# Side-chain replacements in a minibinder against a WYL domain-containing protein

The target is a WYL domain-containing protein from Pseudomonadota.

Target sequence: MNARRKIRLAYQDGSGSTSQRVVRPLGCFFWGQVWTLAAWCELRNDFRSFRIDRISSVNVLDAPIKNEPDKSLAQFLRKAGAPHL

Starting binder: SPLLKYFLKRFREMNRLLNELISQASKGNQSQAQHIFRQLQEKAEEAAEEAKKSGAKNVAEFYKQLFKEQGIEDD

Predicted complex (target, then binder):
């Protein structure tokens, strides 16, 4: 949480295609089968969870992250982080 | 609960590695950051395999407790 830098991910989706995603990393979470990186995805303007085993590379960017409560870890946990709770 | 303590240890370990990765890259240590990322992936695989051997887990209860500690209310 104290490291407030954006990350560019090379991510392989379920179709096998690799794409680049710029995200605000929120944390690593386990949901019963795999570990994911929870993040705010800049392109989608929404929260996303990325399977860590599908990230082929990471590149930490010089772009700092401003404090925006609606894009925070707390908001992630409230809206999407606890499915079927 | 021993299982909850184990999961919390893994949760903290994974997130420490993520923070260290970002820290090293921010200092210009790109080789170290890539090494830490590979460690993160290896530990994620190990932790997932250990969880599968343990059988069903109540991960949702752990995150509910975490939500309460951060002031996020459940439905």
């Amino acid at each position: 949480m104290n490291a407030r830098r954006k990350i560019r991910l090379a991510y392989q989706d379920g179709s096998g295609s690799t794409s680049q995603r710029v995200v605000r990393p929120l944390g690593c979470f386990f949901w019963g089968q795999v570990w994911t990186l929870a993040a705010w995805c800049e392109l989608r303007n929404d929260f996303r969870s990325f399977r860590i085993d599908r990230i082929s590379s990471v590149n930490v960017l010089d772009a700092p992250i401003k404090n925006e409560p609606d894009k925070s870890l707390a908001q992630f946990l409230r809206k999407a982080g606890a499915p079927h709770l | 609960s021993p299982l909850l303590k184990y999961f919390l240890k893994r949760f903290r370990e994974m997130n420490r590695l993520l923070n260290e990765l970002i820290s090293q890259a921010s200092k210009g240590n790109q080789s170290q950051a890539q090494h830490i990322f590979r460690q993160l992936q290896e530990k994620a695989e190990e932790a997932a395999e250990e969880a599968k051997k343990s059988g069903a887990k109540n991960v949702a209860e752990f995150y509910k407790q975490l939500f309460k500690e951060q002031g996020i209310e459940d439905d």

All structures and binding effects described here come from computation rather than measurement.

## Helices 1 and 3 of the binder

Round 1 replaces F with Y at position 67, in helix 3, and the prediction is essentially unchanged. Either ring rests against L77 in a target helix, so the added hydroxyl seems to be tolerated without offering anything. The starting design remains the reference, the best design so far, on which each new round is built.

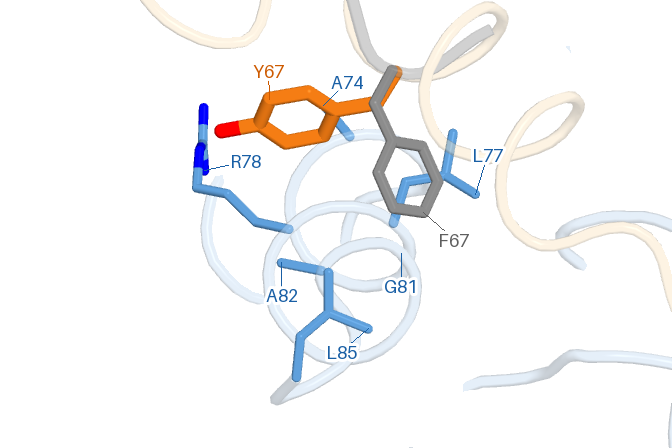
F to Y at binder position 67, with the old side chain in gray, the new one in orange and target residues, including L77, R78 and L85, in blue. The close-ups each come from a single predicted structure, whose polar contacts are dashed; the description keeps to bonds found in a majority of the models.

Round 2 combines L to K at position 18, N to H at position 19 and L to F at position 66. The variant underperforms badly in silico and is set aside. Binder L18 covers G27, C28 and L37 on the target's strands. Lysine keeps C28 and forms a hydrogen bond to the backbone of target L26, but gives up the rest, and binder L21 and I22 lose contacts too. A charge on this nonpolar patch is the likeliest cause, since positions 19 and 66 have little or no contact with the target, although the round does not isolate it.

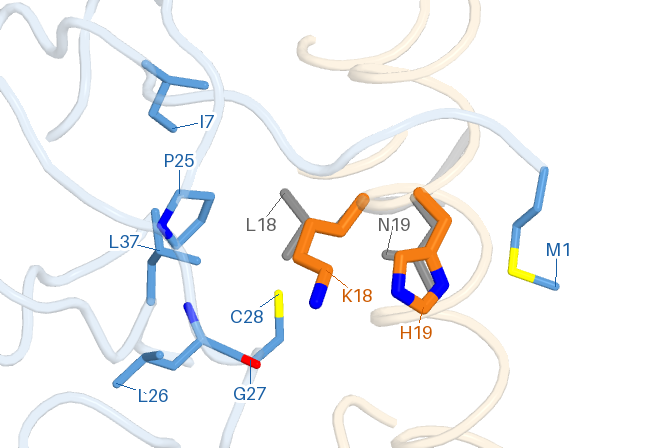
L to K at position 18 and N to H at position 19, near target L26, G27, C28 and L37.

In round 3, M to L at position 14 is predicted to improve binding. Both side chains lie against target W35, so the contacts alone do not explain the gain. Leucine is branched and less flexible, and may settle against the indole ring at a lower cost in freedom of motion. This design becomes the reference.

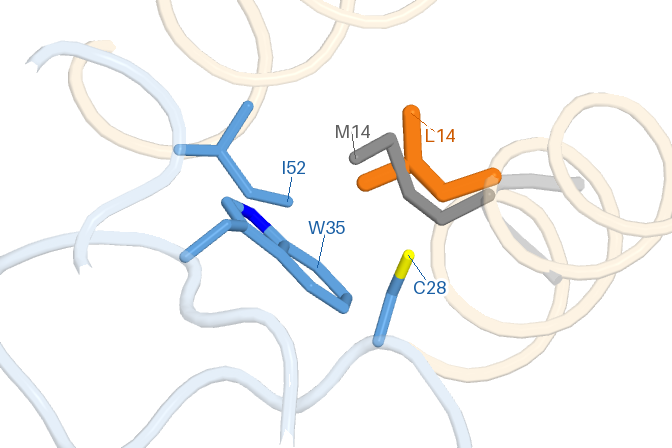
M to L at position 14, with target C28, W35 and I52.

Round 4 tries V to I at position 59, which comes out level with the reference. Both residues reach from helix 3 to target F30 and W31. The extra carbon finds no new partner, and valine stays.

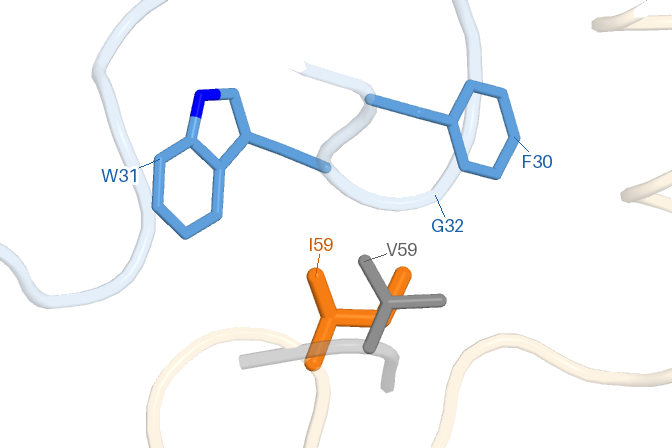
V to I at position 59, beside target F30, W31 and G32.

F to L at position 7, in round 5, makes no appreciable difference to the calculation. Phenylalanine touches target F30 and W35, whereas leucine reaches only F30. An aromatic ring appears dispensable here, but the reference is unchanged.

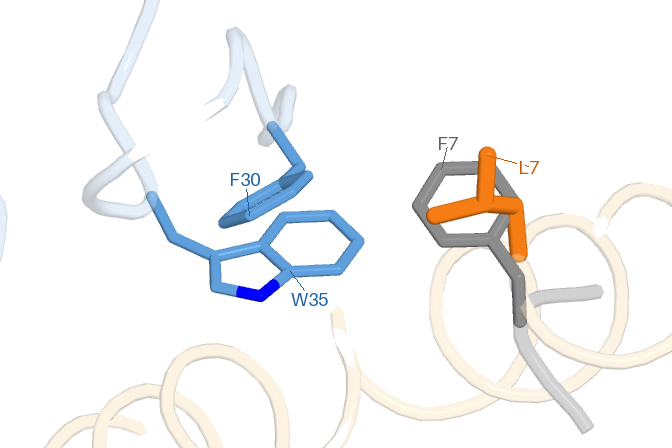
F to L at position 7, with target F30 and W35.

## Helices 1 and 2 around target W35, I52 and V58

Round 6 brings together Q to N at position 41, K to L at position 52 and I to F at position 72, and it comes out behind in the prediction. Binder Q41 hydrogen-bonds to the backbone of target I52 and I55, while the shorter asparagine keeps only the bond to I52. Binder position 52 grazes target G32 and Q33 either way, and position 72 trades target A74 for L77. The cost cannot be assigned to any one replacement, and none is kept.

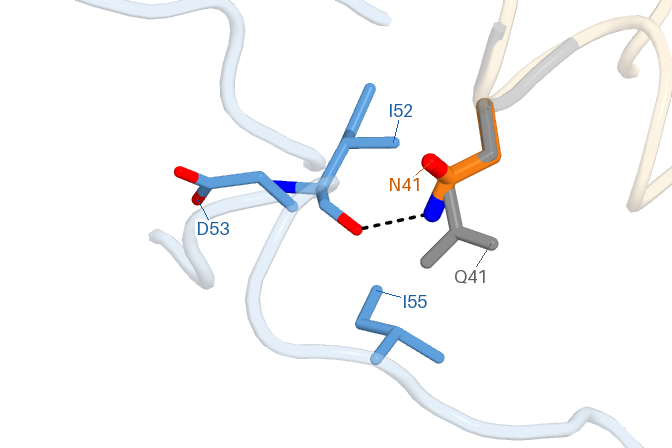
Q to N at position 41, with target I52, D53 and I55.

Round 7 makes three replacements: I to V at position 22, F to H at position 37 and A to G at position 44. The calculation strongly disfavors them and yields no reliable placement of the binder, so only the old contacts can guide us. In the reference, I22 meets target R5 and V60, F37 covers target I55 and V58, and A44 sits against target W35. Each replacement removes nonpolar surface, and glycine also tends to destabilize helices. Together they may weaken too many supports at once.

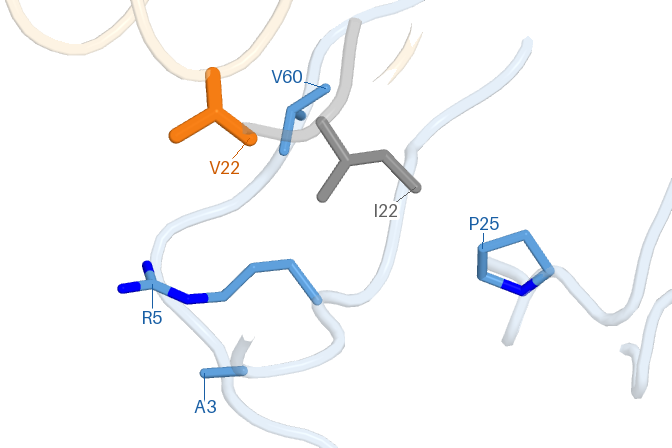
I to V at position 22, with the variant superimposed on the reference pose near target R5, P25 and V60.

In round 8, L to G at position 14 is predicted to impair binding severely. Where leucine leans on target W35, glycine scarcely reaches that residue or C28. The binder shifts: its L18 leaves target L37 and its V59 leaves target F30, while its Y6 and R10 move onto F30. This single replacement suggests that the side chain at position 14 helps seat the whole binder, though glycine may also loosen helix 1.

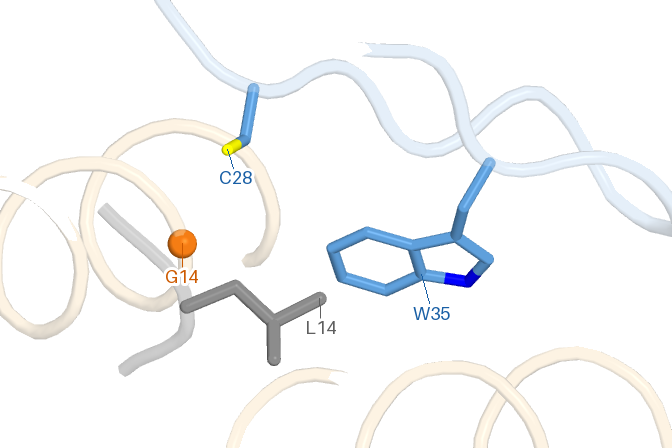
L to G at position 14, beside target C28 and W35.

Round 9 combines F to M at position 7, Q to M at position 41 and D to E at position 74, and falls far behind in the prediction. Binder M7 keeps target F30 but loses W35, and position 74 has no lasting contact in either design. Binder M41 still touches target I52 but forms neither backbone hydrogen bond. A long nonpolar chain might shield those backbone groups from water without satisfying them, but the other replacements could share the blame.

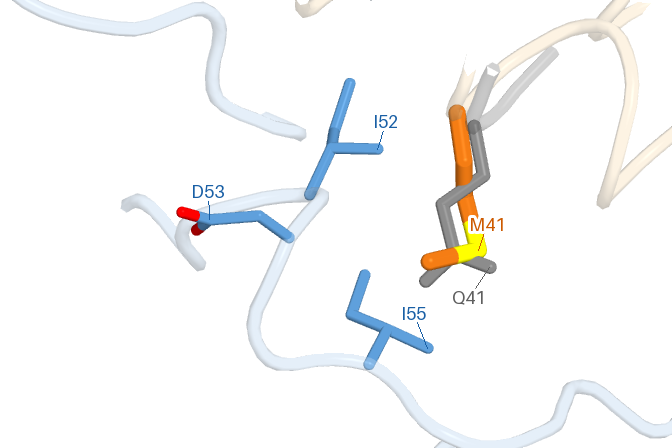
Q to M at position 41, near target I52, D53 and I55.

Round 10 changes only Q to A at position 41, and the variant performs on a par with the reference in silico. Alanine also forfeits both hydrogen bonds and merely brushes target I52, while binder Q30 gains a bond to the backbone of target V60, which may compensate. Lost hydrogen bonds alone are therefore a poor explanation for rounds 6 and 9. An ill-fitting side chain may cost more than a small one, or the accompanying replacements may be responsible. The reference keeps Q41.

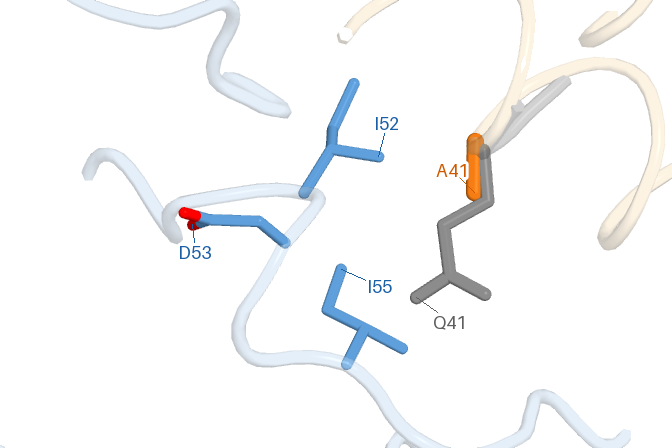
Q to A at position 41, with target I52, D53 and I55.

L to M at position 21, in round 11, is neither favored nor disfavored by the calculation. Leucine only skims target V58 and V60, while methionine makes fuller contact with V58. Its greater flexibility may offset the closer fit, and leucine is retained.

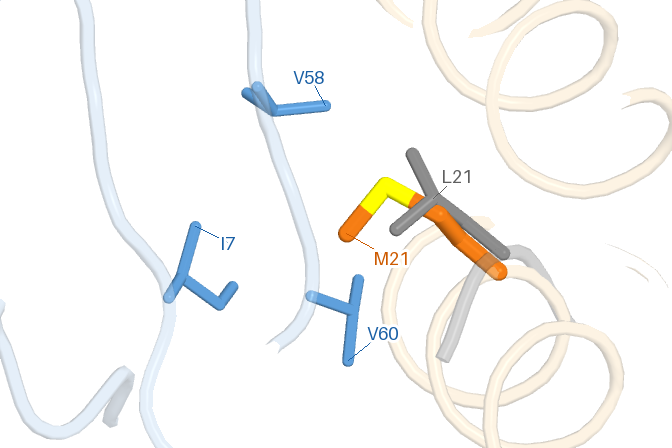
L to M at position 21, among target I7, V58 and V60.

## The target's aromatic patch and the interface rim

Round 12 introduces R to F at position 10, S to W at position 26 and Y to V at position 63. The design underperforms in silico by a wide margin. Binder Y63 lies against target F29, F30 and W31 and hydrogen-bonds to the backbone of F30, whereas valine retains only W31. The new binder rings do find partners, F10 on target W35 and W26 on target R5. Losing the tyrosine plausibly outweighs those additions, although it is not tested alone.

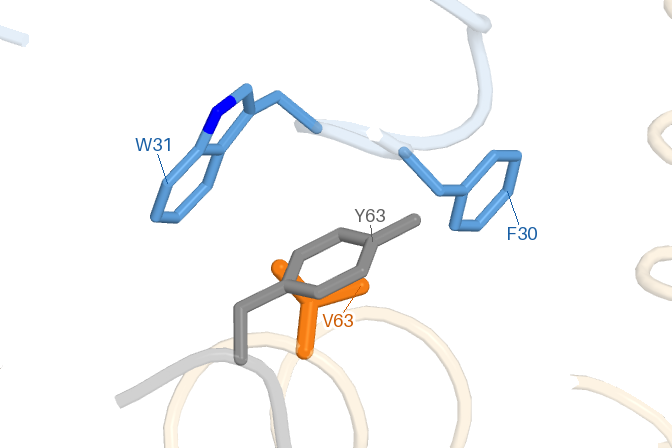
Y to V at position 63, with the old binder superimposed on the new pose beside target F30 and W31.

Round 13 tests A to S at position 44, A to L at position 47 and D to P at position 74, a set that the calculation disfavors. Both alanines face target W35, as do their successors, and the serine also touches target I52. Position 74 still has no stable partner. The contacts show no obvious defect. Perhaps the space beside the indole suits a methyl group better than a hydroxyl or a bulky branch, or proline strains the binder's tail.

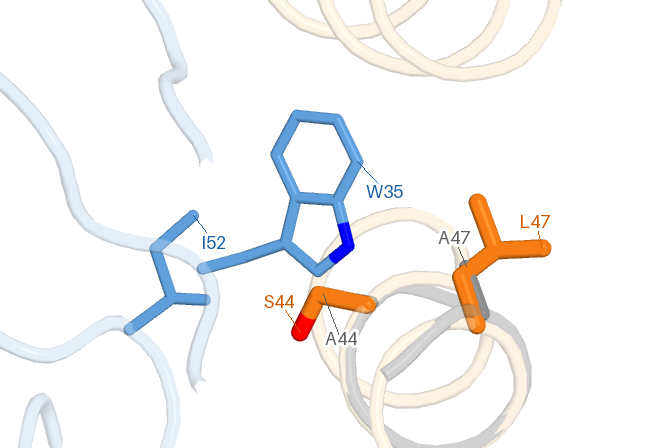
A to S at position 44 and A to L at position 47, with target W35 and I52.

In round 14, F to V at position 7, L to I at position 14 and S to Y at position 26 are together predicted to impair binding. Binder V7 loses hold of the target, but I14 touches both target C28 and W35, and Y26 lies along target R5 and hydrogen-bonds to it. Valine and isoleucine branch close to the backbone and suit helices less well than leucine, which may matter alongside the loss at position 7. The round 3 design is still the reference.

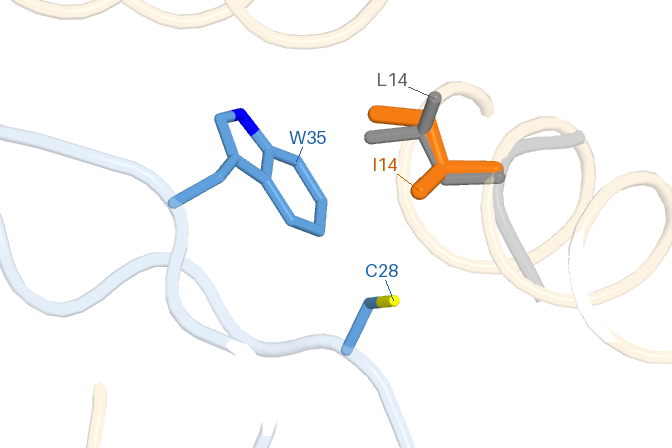
L to I at position 14, near target C28 and W35.

Round 15 combines S to A at position 26, A to L at position 51 and E to N at position 73, and comes out ahead in the prediction. Binder A51 touches only target F30, while leucine spans F30 and W35, and binder F7 loses its contact with F30. Position 26 stays at the fringe of target R5, and position 73 has no persistent contact. Better filling between the two aromatic rings is a reasonable inference, though alanine at position 26 could also steady helix 1. All three replacements enter the reference.

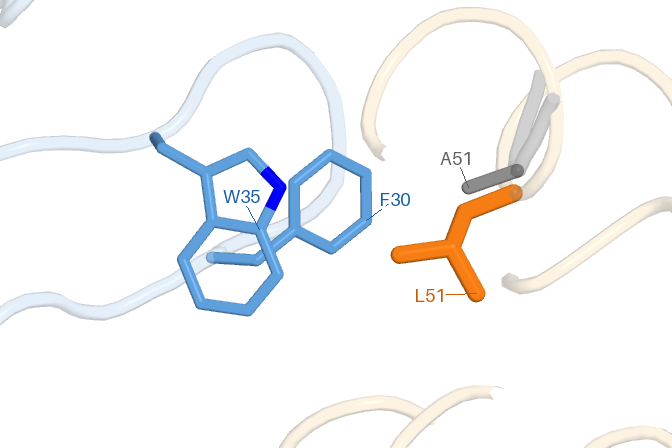
A to L at position 51, with target F30 and W35.

Round 16, K to R at position 68, leaves the prediction about where it was. Neither side chain engages the target consistently, and the positive charge is conserved. Lysine stays.

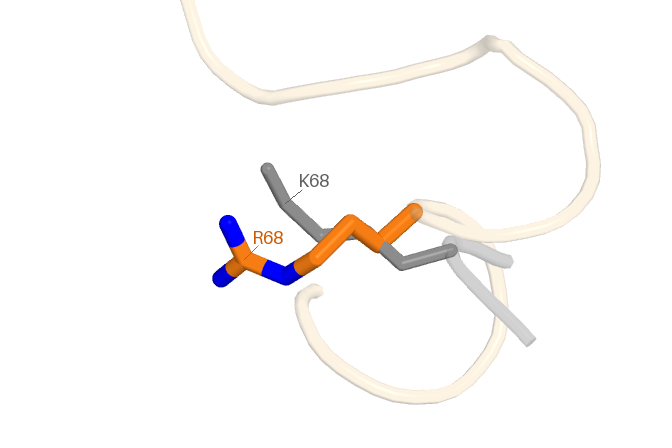
K to R at binder position 68, with no target residue near enough to be shown.

## The interface as a whole

The best design is that of round 15, which far outperforms the start in silico and has a confidently predicted interface. It carries M to L at position 14, S to A at position 26, A to L at position 51 and E to N at position 73.

Final binder: SPLLKYFLKRFRELNRLLNELISQAAKGNQSQAQHIFRQLQEKAEEAAEELKKSGAKNVAEFYKQLFKEQGINDD

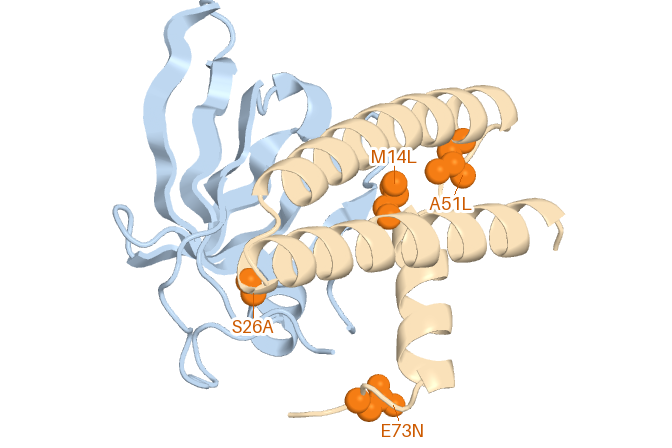
The final complex, with the target in pale blue, the binder in pale orange and side chains that differ from the start as orange spheres.

The predictions favor a binder that covers target F29, F30, W31 and W35 with well-fitted nonpolar side chains. Leucine at binder position 14 has the clearest support. Evidence from combined replacements also points to leucine at 51, tyrosine at 63 and small alanines at 44 and 47. Farther along the target's strands, it favors keeping the binder's hydrophobic L18, I22 and F37.

Binder N15, Q34 and Q41 supply modelled hydrogen bonds to the target backbone, although the first two are untested and alanine can stand in for the third. Positions 7, 21, 59, 67 and 68 accept conservative replacements with no predicted gain.

The calculations argue against glycine at position 14 and, less directly, against a charge at 18, methionine at 41 or a small residue at 63. They give no reason to add bulky rings at 10 or 26, whose extra contacts appear only in designs that come out behind.